The binder covers a mostly helical surface of the Nitrosopumilus output domain-containing protein, from Nitrososphaerota. Methionine, phenylalanine, alanine and isoleucine form a hydrophobic patch there, bordered by acidic side chains, an arginine and a glutamine.

Target: MASFSVHPEDNIDKAFLAFCIEIVLLRMGMPQYEKVVSKLEKDYKTHIPECDKNPEALKRVLQEIFGDAYGDILNEIKEEIGDVGSKKYYTDFIFAMTK

Starting nanobody: QVQLQESGGGLVQAGGSLRLSCAASGGTSGLKNMAWFRQAPGKAREFAAGINLRDDSTDYEDSVKGRFTISRDNAKNTMYLQMNSLKPEDTAVYYCAASRIYLSNFRTSPSTIYYWGKGTQVTVSS

Every structure and binding effect described here is predicted rather than measured. Numbering runs sequentially along each chain, without an antibody scheme. Each step makes replacements in the incumbent, the best binder so far, and is compared with it. Replacements lie in CDR3 unless noted.

Y102 makes a backbone hydrogen bond to target E76, and I113 rests against target F66, A69 and I73. Should Y102T with I113L be considered a gain-of-binding variant?

Result: No, it is predicted to lose binding. No reliable pose emerges, and this step cannot separate the two replacements.

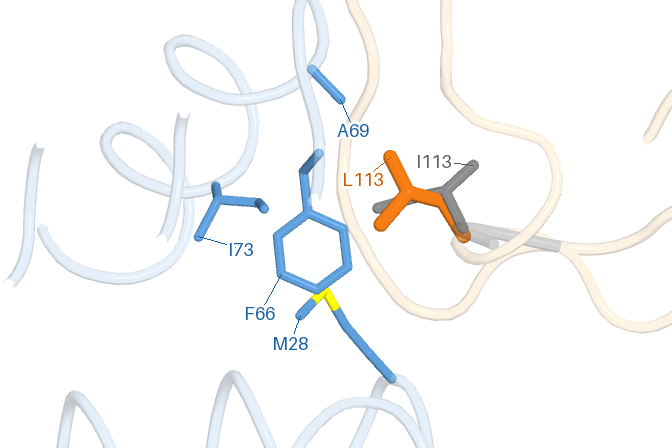
I113L laid onto the earlier pose near target M28, F66, A69 and I73, with the old side chain gray, the new orange and target residues blue. Each close-up shows one of several predicted models, with close polar atoms joined by dashes; the text goes by what most predictions agree on, which may be fewer bonds.

T108 touches target D68, and the backbone of T112 hydrogen-bonds to target Q32. Might the T108S, T112P variant bind more poorly?

Result: Yes, poorer binding is expected, with the pose uncertain. Proline lacks a backbone NH and may disturb the Q32 bond, but neither replacement is isolated.

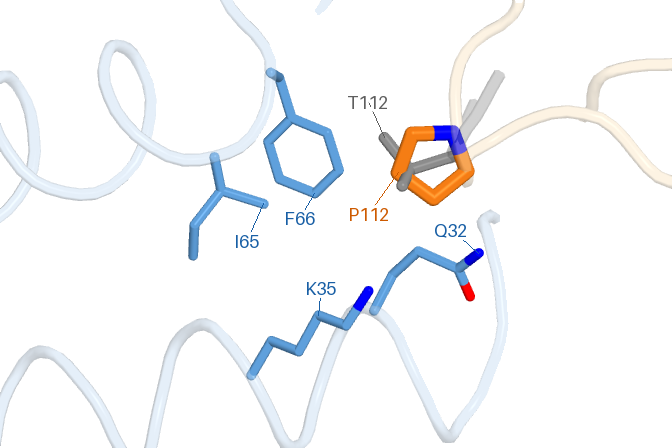
T112P laid onto the earlier pose near target Q32, I65 and F66.

P110 lies against target F66. Could you tell me whether P110F makes a weaker binder?

Result: Not weaker, just about equivalent in the prediction. The phenylalanine finds no lasting contact, and gains and losses elsewhere may cancel. The starting design stays.

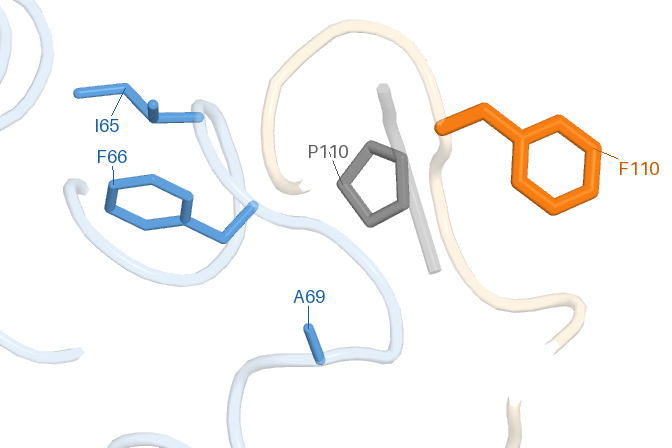
P110F beside target I65, F66 and A69.

I113 sits on target F66, A69 and I73. Should I113L alone count as a gain of binding?

Result: No, it is predicted to lose binding and has no dependable pose. This replacement could suffice to explain the first step. The patch may need isoleucine's branching as well as its hydrophobicity.

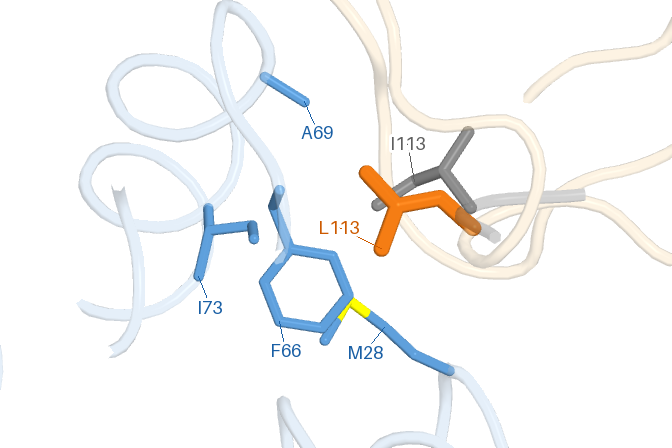
I113L laid onto the earlier pose near target F66, A69 and I73.

I101 contacts target M28, D72, I73 and E76, while Y115 leans on M28 and hydrogen-bonds to its backbone. Might I101V with Y115D bind more poorly?

Result: No; predicted binding is similar, and the incumbent stays. Valine keeps all four contacts, while aspartate only grazes target Q32. Binder R100 gains contact with M28, perhaps compensating.

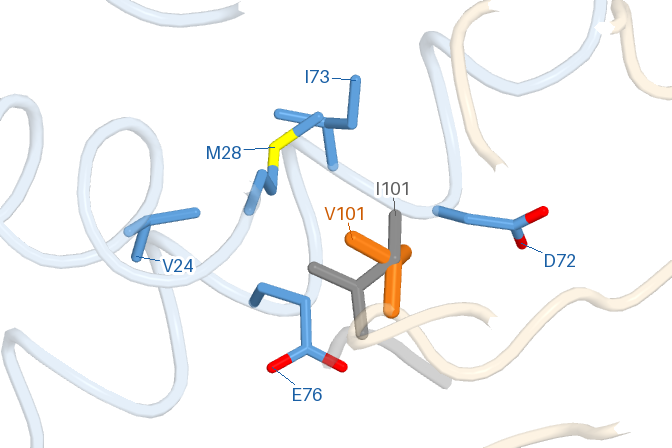
I101V among target M28, D72, I73 and E76.

P110 touches target F66, and T112 bonds through its backbone to target Q32. I wonder, does P110V with T112A weaken binding?

Result: Not weaker; stronger, in fact, by prediction, and the pair enters the incumbent. Both new residues touch F66, the Q32 bond survives, and binder N105 and T108 gain hydrogen bonds to target D68. Small nonpolar groups may seat the loop better, though the credit cannot be divided.

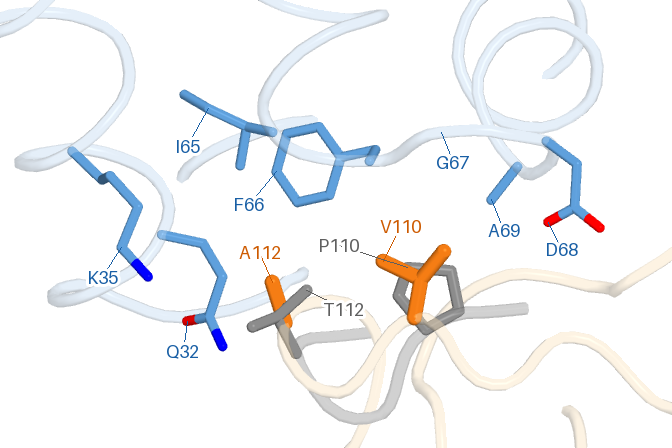
T112A and P110V near target Q32, F66 and D68.

S104 holds target D72 with two hydrogen bonds, one from its backbone. Should S104N be considered a gain-of-binding variant?

Result: No, the prediction is a loss, with no trustworthy pose. Serine's short hydroxyl probably fits the carboxylate at a distance that a longer side chain cannot match.

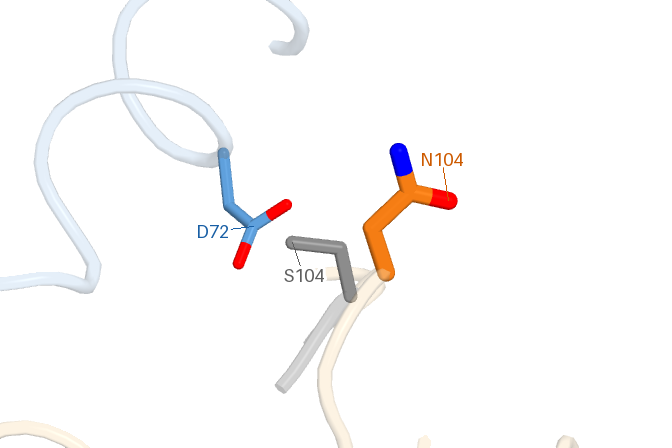
S104N beside target D72.

L103 now only brushes target D72. Might L103K bind more poorly?

Result: Yes, far poorer binding is expected, and the pose is unresolved. A positive charge near aspartate looks attractive, and the contacts do not explain the loss. Leucine may help shape the loop.

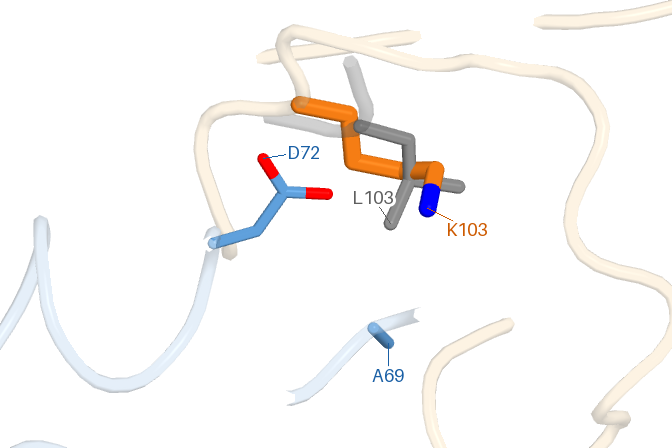
L103K near target A69 and D72.

R100 lies against target R27. Could you say whether R100S makes a weaker binder?

Result: Not weaker; it is predicted to be far stronger and becomes the incumbent. Serine still touches R27 and hydrogen-bonds to the target backbone at R27 and M28. Binder I101 regains contact with target I73, although Y102 loses its E76 bond and I113 its F66 contact. A small polar residue likely fits closer and avoids repulsion between two arginines.

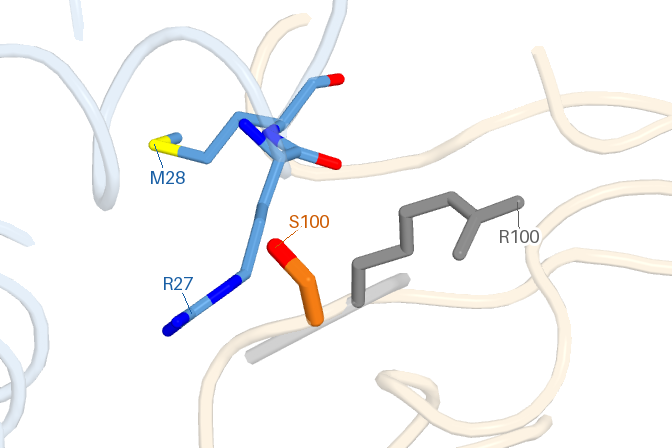
R100S beside target R27 and M28.

V110 rests on target F66. Does V110F qualify as a gain of binding?

Result: No, it loses a great deal of predicted binding, despite touching target F66 and G67. Phenylalanine merely matched proline earlier, so its bulk may forfeit a fit that valine allows in this loop.

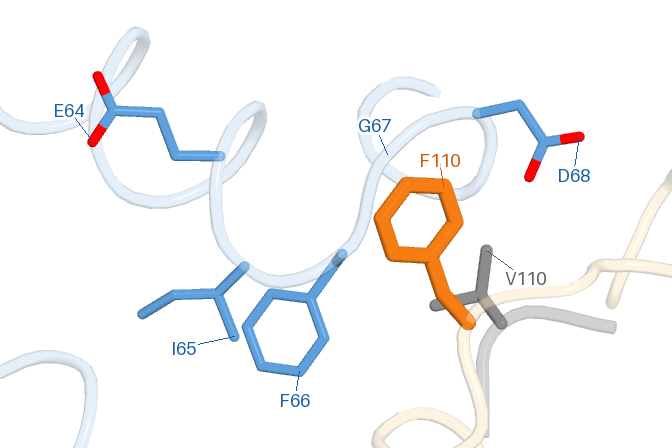
V110F near target F66, G67 and D68.

Y102 now scarcely reaches target D72 and E76. Might Y102Q bind more poorly?

Result: No; it should bind better, according to the prediction, and is carried forward. Glutamine touches the same residues just as lightly, so the contacts leave the gain unexplained.

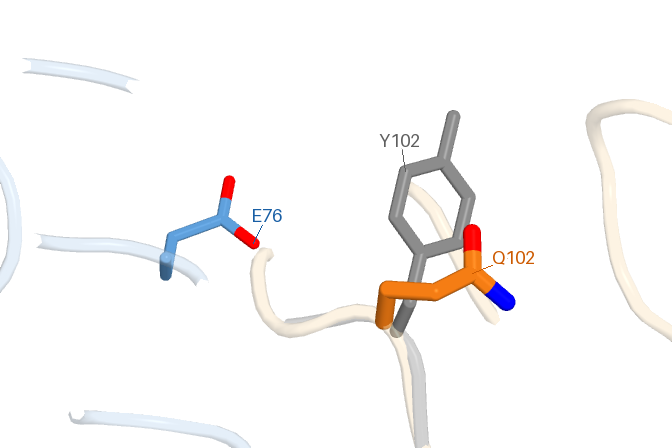
Y102Q beside target E76.

Binder S29, in CDR1, has no stable target contact, and V110 touches target F66. I wonder, does S29F with V110F weaken binding?

Result: Yes, a weaker binder is predicted. F29 stays without a lasting contact, F110 again meets target F66 and G67, and binder K32 loses its packing against target E76. V110F is the likelier cause, given its earlier showing alone.

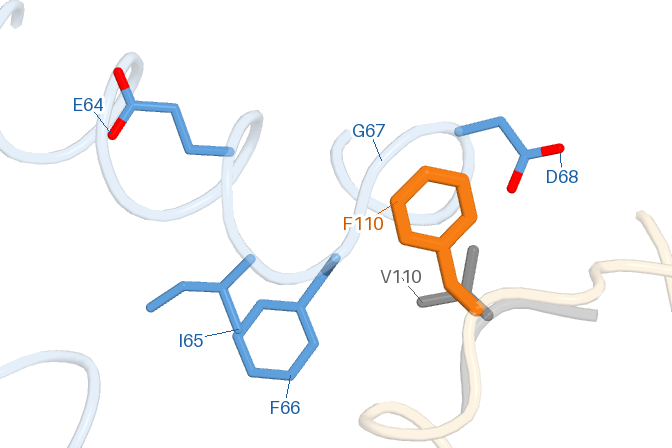
V110F near target I65, F66 and G67.

I101 nestles among target M28, D72, I73 and E76. Should I101N be considered a gain-of-binding variant?

Result: No, a large loss is predicted, with no credible pose. Valine kept these contacts, which suggests that the site wants a branched hydrophobic group and tolerates a polar amide badly.

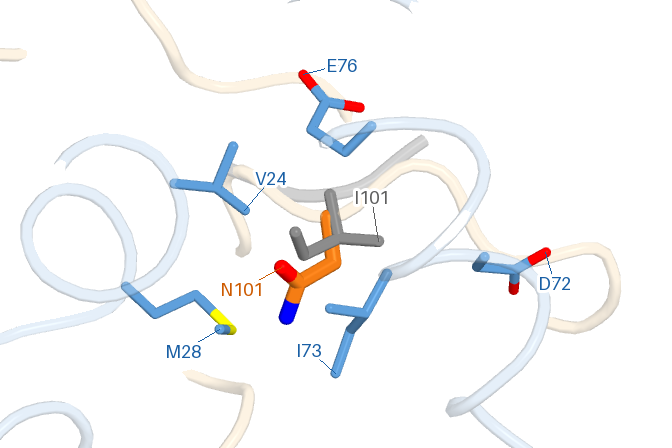
I101N laid onto the earlier pose among target M28, D72, I73 and E76.

L103 makes only glancing contact with target D72. Might L103T bind more poorly?

Result: Yes, much poorer binding is expected. Threonine gains a hydrogen bond to D72, but binder S104 loses both of its own, and I113 leaves target I73. As with lysine, removing leucine may unsettle the loop.

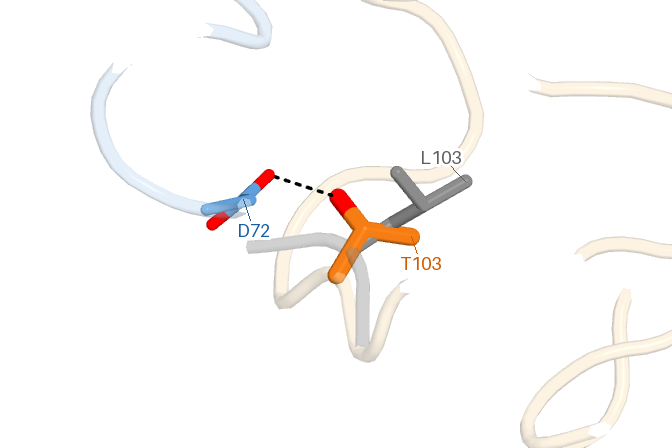
L103T beside target D72.

N105 now just skims target D68 and D72. Could you tell me whether N105S makes a weaker binder?

Result: Not weaker, just equivalent as modelled, so asparagine stays. Serine only brushes D72, and this position seems to contribute little directly.

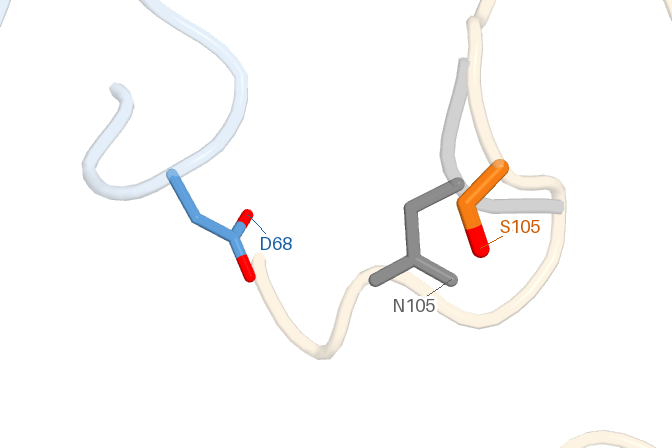
N105S near target D68.

Y115 covers target M28 and G29 and hydrogen-bonds to the backbone of R27 and G29. Does Y115G count as a gain of binding?

Result: No, predicted binding falls sharply. Glycine holds no contact, and binder K32 stops packing against target E76. Lost contacts and added flexibility may both matter. Since Y115D was tolerated alongside I101V in the starting design, the need for tyrosine may depend on context.

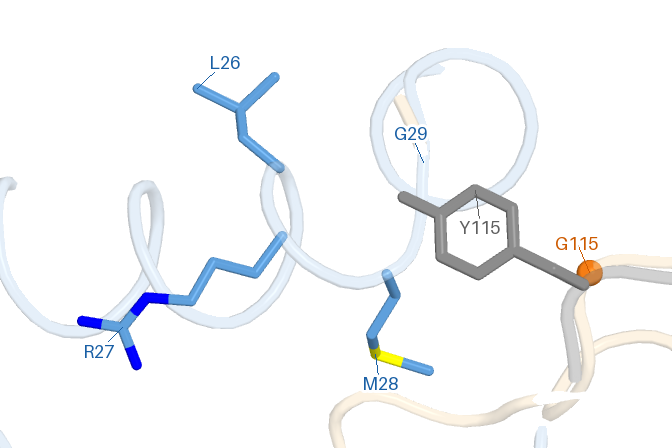
Y115G near target R27, M28 and G29.

S104 still makes its two hydrogen bonds to target D72. Might S104E bind more poorly?

Result: Yes, poorer binding is expected. Only the backbone bond remains, and glutamate brings a negative charge close to D72. Repulsion probably adds to the poor fit of a longer side chain.

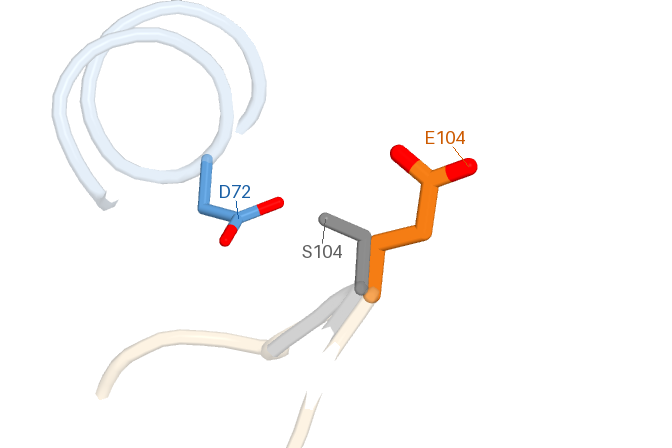
S104E beside target D72.

The best design overall carries R100S, Y102Q, P110V and T112A. It is predicted to bind far better than the starting nanobody, with a confidently modelled interface.

Final nanobody: QVQLQESGGGLVQAGGSLRLSCAASGGTSGLKNMAWFRQAPGKAREFAAGINLRDDSTDYEDSVKGRFTISRDNAKNTMYLQMNSLKPEDTAVYYCAASSIQLSNFRTSVSAIYYWGKGTQVTVSS

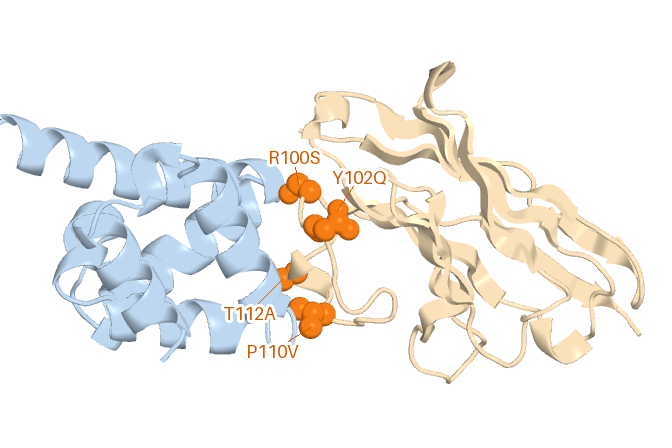
The final complex, with the target pale blue, the binder pale orange and side chains that differ from the start as orange spheres.

What does this target want from a binder? The predictions favor compact nonpolar side chains on its hydrophobic patch: binder I101 against target M28 and I73, I113 against A69 and I73, and V110 with A112 against F66. Around the patch, they favor serine at binder position 100 for the target's R27 and M28 backbone, serine at 104 for D72, and tyrosine at 115 over M28 and G29. A hydrogen bond from binder T108 to target D68, a backbone bond from A112 to Q32 and a salt bridge from binder K32 to E76 complete the interface.

The predictions also favor leucine at binder position 103 and glutamine at 102, though both hardly touch the target. They argue against arginine at 100, a polar amide at 101, lysine or threonine at 103, longer or acidic side chains at 104, phenylalanine in place of valine at 110, leucine at 113 and glycine at 115.